A histidine on one of the target's helices sat at the heart of this site, with a glutamate next to it and an arginine close by. The target was a DUF4145 domain-containing protein from Nitzschia inconspicua, and the binder was a 91-residue minibinder. All structures and binding effects here were computed, not measured.

Target sequence: MGGTTSKYSHIANDFELAIRSSKDLEHILETEFGAQGKGLHEKISSIETSLPPDLVRNMRYLATIRNKLVHEHDFNKIPERQKFVAKFEQSTIQLKKAIEDRRRARGVNESSGGCIIC

Starting binder: SKPVEEFNEDELLRAVARLLRRLKPSGPPTVYGSPIRAAEAIVNHLYEKAERYPPDLAKAIQSLGDDILAEGEASEEARDALKAAIRKVLQ

Predicted structure:
């Protein structure tokens, strides 16, 4: 439950933390949800209806902070690092649950021979 | 035709897109499917092109877009700053 986040909690550099967390979220969205787009915001938008609204909100916050760090000359730290880490941790928990729910739905459909939607 | 002070968030984003295109031909698209899509496109454009626009205007637009993306809506401060920046450019 906390193992992945402990890896991120050891990153002292705010730029590394923000960039790595966004890259990891993008990868998950691409591989597990088929998300498309050049950045995290665009990937979220491509699959937004498949995700809980509060997960979307948290991930957009993270994407915005990362983008400000990368693009704004005078934006050089995460303003509320504890808030950032908490939102990232919550996002990973929510994503793991969403992935599990999708796999369970596929497993029920496959094992029963029935169609959940048909 | 109505004064910018009366614009809501969606109207501000549309006005911004049109204003940026009037200022530079290579400005962002002026038609969007939603406020989030508009904010994405406009902020991405300014990440690359902010130097081509008046700095106060570009900063105000980025602040509004960042608020919409991060929080779901723009702060009153961001809206007021952008309205002032638009008025200055149009006057």
């Amino acid at each position: 439950m906390g193992g992945t986040t402990s890896k991120y909690s050891h990153i002292a550099n705010d730029f590394e933390l923000a960039i790595r967390s966004s890259k990891d979220l993008e990868h998950i969205l691409e591989t597990e949800f088929g998300a498309q787009g050049k950045g995290l915001h665009e990937k979220i938008s491509s699959i937004e209806t498949s995700l809980p609204p509060d997960l979307v909100r948290n991930m957009r916050y993270l994407a915005t902070i990362r983008n400000k760090l990368v693009h704004e000359h005078d934006f050089n730290k995460i303003p509320e690092r504890q808030k950032f880490v908490a939102k990232f941790e919550q996002s990973t928990i929510q994503l793991k649950k969403a992935i599990e729910d999708r796999r369970r739905a596929r497993g029920v459909n496959e094992s029963s021979g029935g169609c959940i939607i048909c | 035709s109505k004064p910018v002070e009366e614009f809501n968030e969606d109207e501000l984003l549309r006005a911004v897109a049109r204003l940026l295109r009037r200022l530079k031909p290579s400005g962002p698209p002026t038609v969007y499917g939603s406020p989030i899509r508009a904010a994405e496109a406009i902020v991405n454009h300014l990440y690359e092109k902010a130097e081509r626009y008046p700095p106060d205007l570009a900063k105000a637009i980025q602040s509004l877009g960042d608020d919409i993306l991060a929080e779901g809506e723009a702060s009153e401060e961001a809206r007021d700053a952008l309205k002032a920046a638009i008025r200055k450019v149009l006057q």

That histidine was H41, and the binder's E40 and L69 both packed against it. From binder helix 2, R37 and E40 met target S45, N44 reached target E42, and Y47 lay against target N67 and H71. From helix 3, D66 and A70 covered target Y61, T64 and K68. Each candidate was built on the best design so far, called the baseline. Edits always refer to the binder.

Candidate I36V+Y47I+L69F behaved in the prediction as a badly compromised binder, with no reliable pose. I36 had only grazed the target, so the likelier causes were removing the Y47 ring from target N67 and H71 or crowding target H41 with phenylalanine.

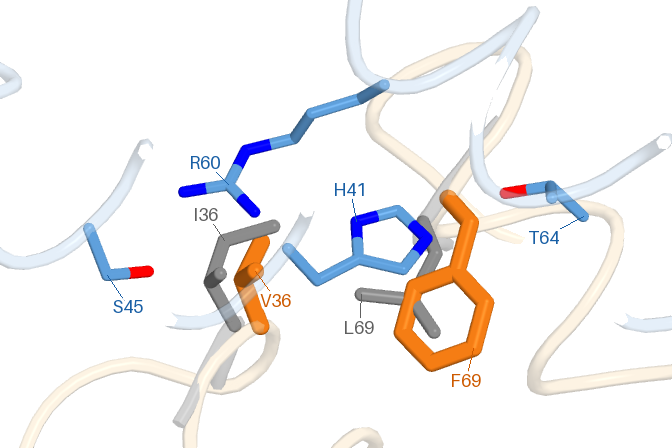
L69F and I36V laid onto the earlier pose near target H41, S45, R60 and T64, with old side chains gray, new ones orange and target residues blue. Here and below, any dashes link polar atoms that lie close in one sampled model; the text follows the consensus of the predictions, so the two can differ.

The A15E+D66N candidate was predicted to bind more avidly than the baseline, and it became the new one. Position 15 made no steady target contact. D66 had formed a salt bridge with target K68 but also sat near the negative E72. Asparagine kept the packing on target T64 and K68 and hydrogen-bonded to E72, so relieving that repulsion plausibly outweighed the lost bridge. Nearby, binder E40 gave up its bridge to target R60 and gained contacts with E42.

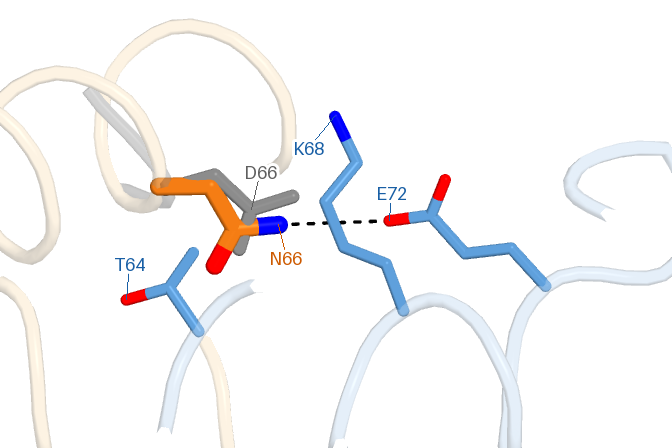
D66N with target T64, K68 and E72.

What N44R+E71R did to predicted binding was reduce it sharply, leaving no credible complex. N44 had hydrogen-bonded to target E42, and arginine may have been too long for that spot despite its complementary charge. E71R also put a positive charge near target R57 and K83.

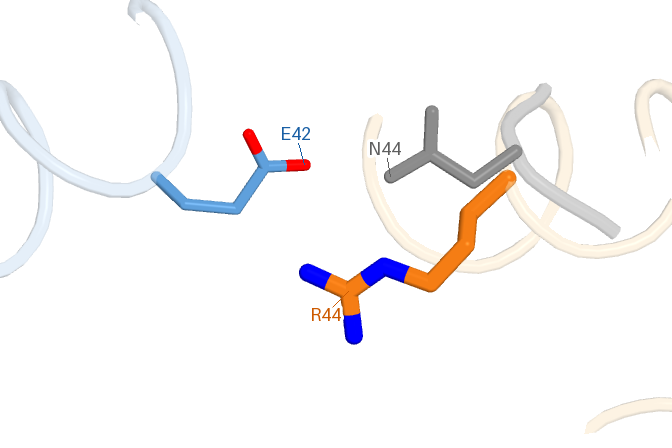
N44R laid onto the earlier pose beside target E42.

With G33A+K49Y+Q62L engineered in, the target was expected to find the binder a tighter partner, and all three edits were kept. Positions 33 and 49 had no steady target contact, and L62 only brushed target E72, although binder Y47 now packed on that glutamate. The benefit may have been indirect, since these small changes hardly explained it.

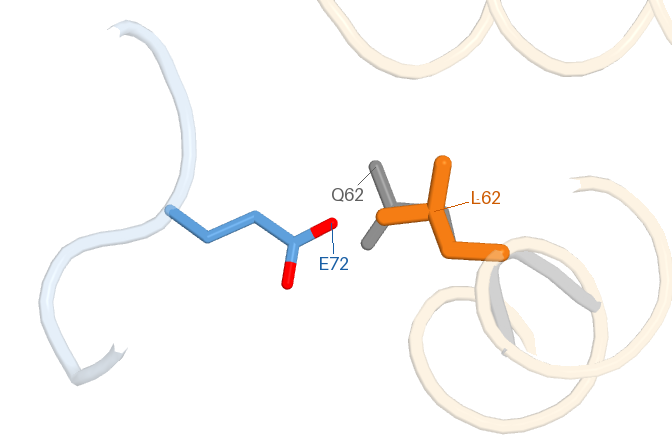
Q62L with target E72.

As for E40M+L69F, the binder ended up binding far worse in the model and found no dependable pose. E40 had packed on target H41 and E42 and hydrogen-bonded to S45 and the E42 backbone, polar contacts that methionine is poorly equipped to make. Phenylalanine again added bulk beside H41, so both of the histidine's partners changed at once.

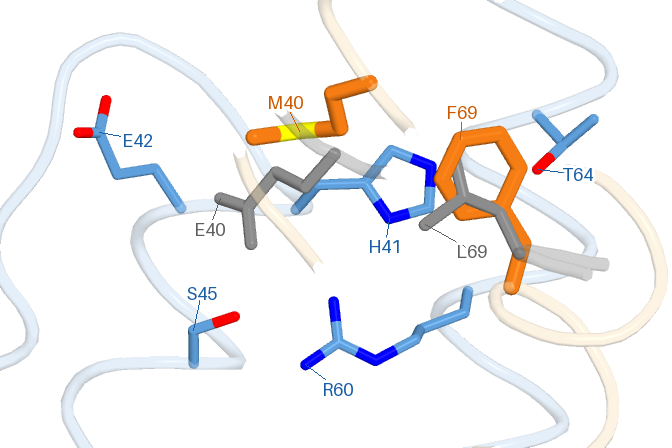
E40M and L69F with target H41, E42, S45, R60 and T64.

The N66R+E71D candidate was a much weaker predicted binder than the baseline, and its placement was uncertain. Arginine replaced a compact hydrogen-bond partner for target E72 with a long cation beside target K68, a plausible source of repulsion. E71 had contacted target R57 through a backbone hydrogen bond, which made the effect of shortening it harder to judge.

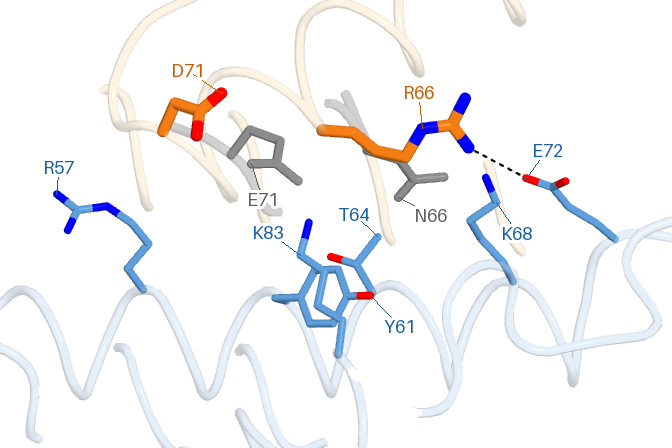
N66R and E71D with target R57, Y61, T64, K68, E72 and K83.

Candidate E40A+E48R behaved as a severely compromised binder in the calculation, which gave no trustworthy complex. Binder E48 had no steady target contact, so suspicion fell mainly on alanine, which lacks both the reach and the polar group that E40 had offered target H41, E42 and S45.

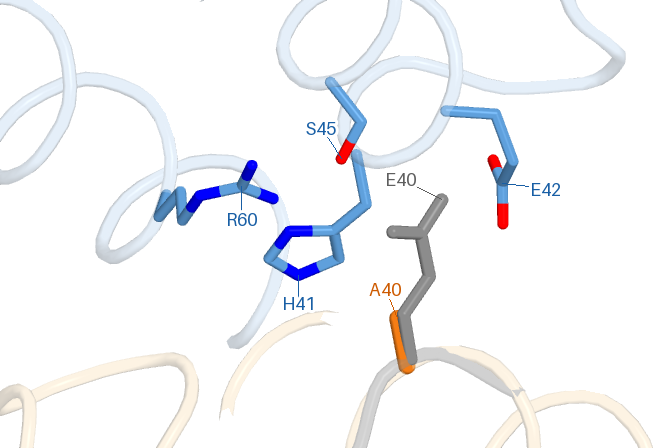
E40A laid onto the earlier pose near target H41, E42, S45 and R60.

The E9D+R14E candidate was likely, by prediction, to bind more avidly, and it took over as baseline. Both positions lay on helix 1 without steady target contacts. Even so, binder E40 traded its direct contacts with target E42 for a renewed salt bridge to R60, and binder E71 gained one to target K83. A more negative binder might have suited these basic residues, but that link was only an inference.

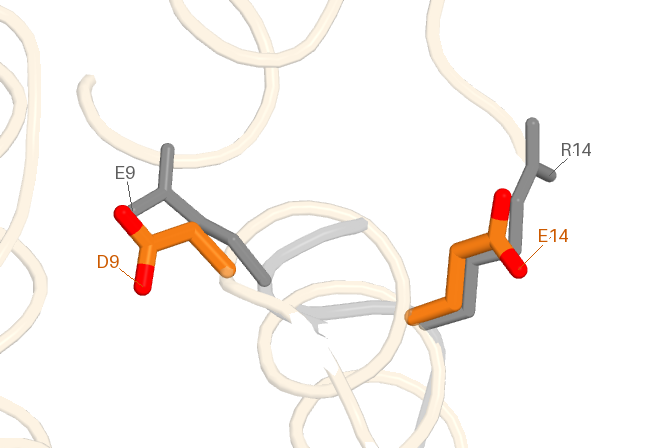
E9D and R14E, with no target residue near enough to draw.

What N44D+A70D did to modelled binding was cut it drastically, with no convincing pose left. Aspartate at 44 swapped a hydrogen-bond donor for a negative charge facing target E42. At 70, it put a charge where a methyl group had rested on target Y61 and T64, probably at a cost in lost hydration. Either could have been enough.

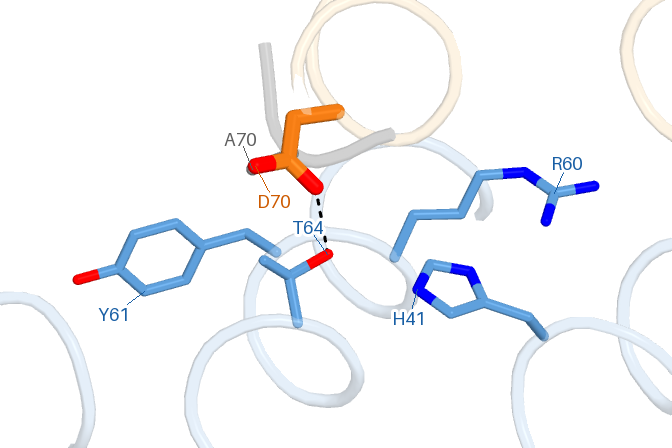
A70D with target H41, R60, Y61 and T64.

Given E40I+Y47A, the target was predicted to find the binder a far looser partner, with no settled position. Isoleucine could make neither the hydrogen bond to target S45 nor the bridge to R60. Alanine removed a ring that had covered target N67, H71 and E72, along with the tyrosine's hydrogen bond to E72.

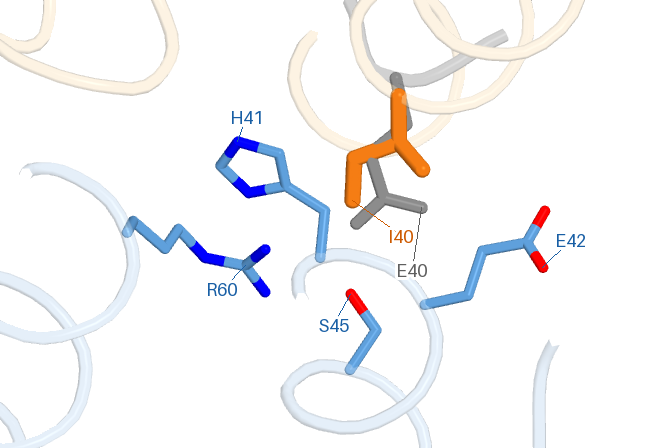
E40I with target H41, E42, S45 and R60.

As for R37Q+L69E+E71F, the binder ended up with much worse computed binding and a different pose. Q37 lost the arginine's hold on target S45, and E69 left target H41 to graze R60. F71 exchanged the bridge to target K83 for packing on I65, K68 and F75. That new greasy contact evidently did not make up for the losses.

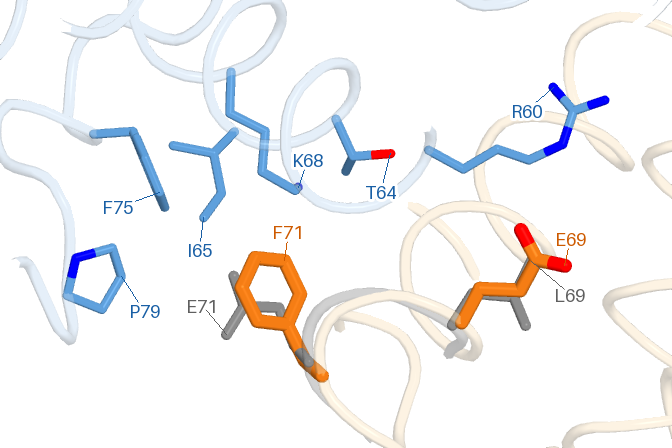
E71F and L69E, with the old binder laid onto the new pose, near target R60, T64, I65, K68, F75 and P79.

The E40Y+Y47N+N66W candidate was a far weaker binder than the baseline in the prediction. Tryptophan spread across target T64, N67, K68 and E72 and kept a hydrogen bond to E72. However, Y40 packed on target H41 and E42 without the glutamate's bonds to S45 and R60, and N47 reached only H71. Binder R37, N44 and A70 also lost contacts, suggesting that the larger rings disturbed the overall fit.

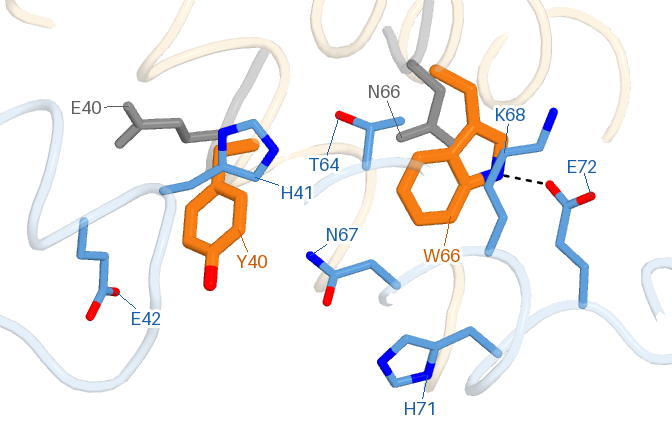
N66W and E40Y with target H41, E42, T64, N67, K68, H71 and E72.

Candidate I36E+E40D+N66T behaved in the model as roughly equivalent to the baseline, which stayed in place. D40 still packed on target H41 but lost the bonds to S45 and R60. T66 kept its packing but dropped the hydrogen bond to target E72, and binder N44 lost its bond to E42. Meanwhile E36 packed on target R60, and binder A70 gained a backbone hydrogen bond to target R57. Those gains may have compensated, and the edits preserved an acid at 40 and a small neutral polar residue at 66.

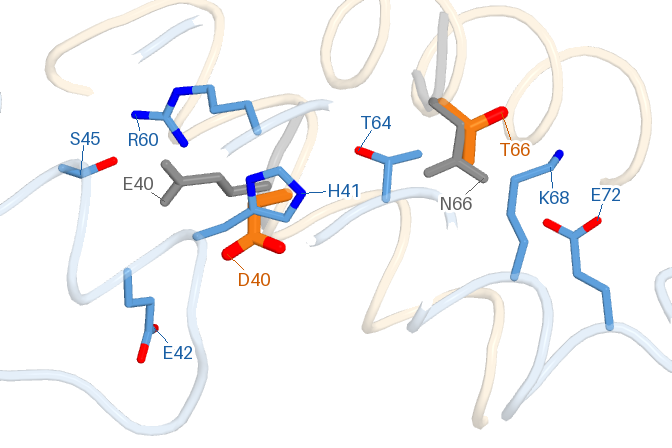
E40D and N66T with target H41, E42, S45, R60, T64, K68 and E72.

The L62M+N66L+L69F candidate was expected to bind far less avidly, and no reliable complex emerged. Position 62 had been marginal to the interface. Leucine at 66 placed a nonpolar group between target K68 and E72, while phenylalanine again replaced the leucine against target H41.

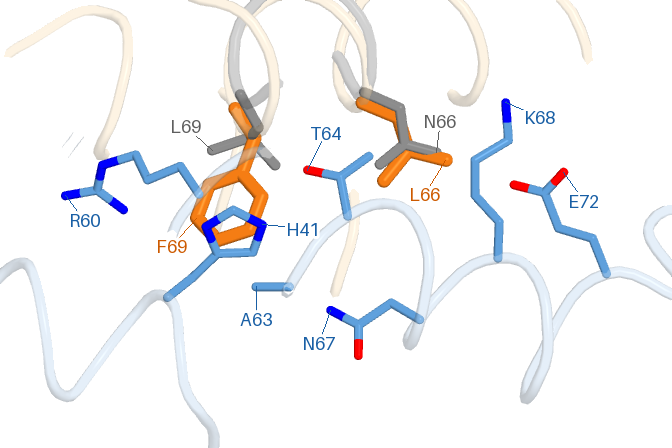
N66L and L69F laid onto the earlier pose near target H41, R60, T64, K68 and E72.

What L69F+E71A did to predicted binding was reduce it steeply, again without a believable pose. Alanine removed the bridge to target K83, although earlier baselines had docked without it. Every candidate carrying L69F had fared this badly, which suggested too little room beside target H41, though that edit was never tested alone.

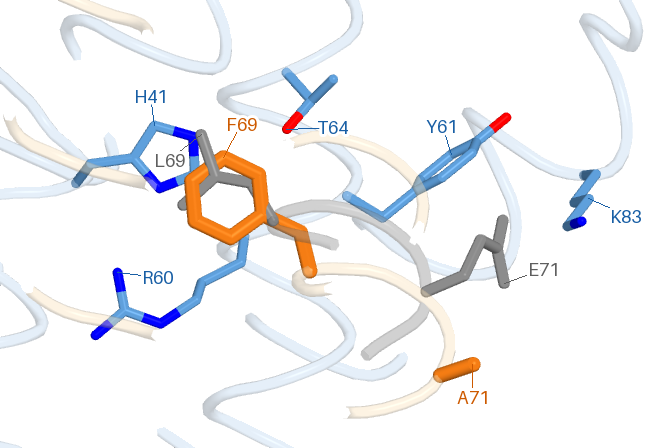
L69F and E71A with target H41, R60, Y61, T64 and K83.

With N44S+A70L built in, the target was expected to find the binder a looser partner, so the baseline stood. Serine barely reached target E42, where asparagine had made a hydrogen bond. L70 kept the packing on target Y61 and T64 and added I65. Binder R37 gained a hydrogen bond to target S45 and a bridge to target E48, but also approached the positive R60. The extra contacts brought no net benefit.

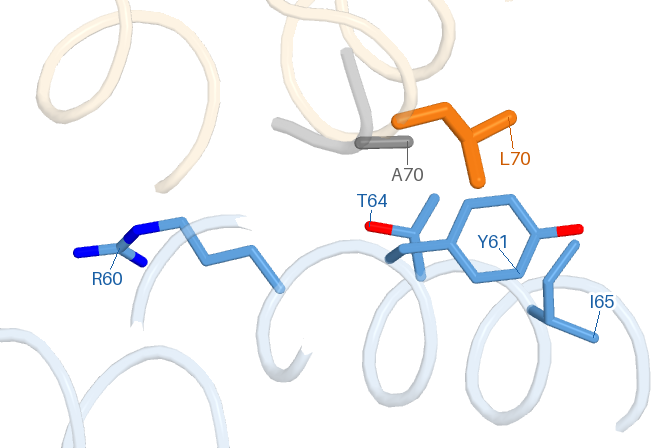
A70L with target R60, Y61, T64 and I65.

The best design was therefore the baseline reached with E9D+R14E. It carried E9D+R14E+A15E+G33A+K49Y+Q62L+D66N, had a confidently modelled interface, and was predicted to bind far better than the start.

Final binder: SKPVEEFNDDELLEEVARLLRRLKPSGPPTVYASPIRAAEAIVNHLYEYAERYPPDLAKAILSLGNDILAEGEASEEARDALKAAIRKVLQ

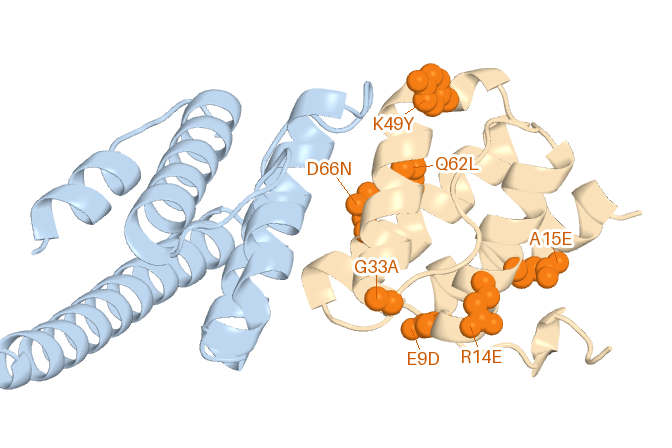
The final complex, with the target pale blue, the binder pale orange and side chains that differ from the start as orange spheres.

Since the edits came in groups, any preference at a single position remained an inference. On binder helix 2, the predictions favored arginine at 37 against target S45, an acid at 40 by H41 and R60, a neutral hydrogen-bond donor like asparagine at 44 for E42, and tyrosine at 47 across N67, H71 and E72. On helix 3, they favored a small neutral polar residue at 66 between target K68 and E72, leucine at 69 against H41, alanine at 70 on Y61 and T64, and glutamate at 71 toward K83. They disfavored designs with nonpolar or aromatic residues at 40, a smaller side chain at 47, phenylalanine at 69, charge at 44 or 70, or bulk at 66. The predicted gains came from leaving that core largely intact, neutralizing position 66 and adjusting residues at or beyond the edge of the interface.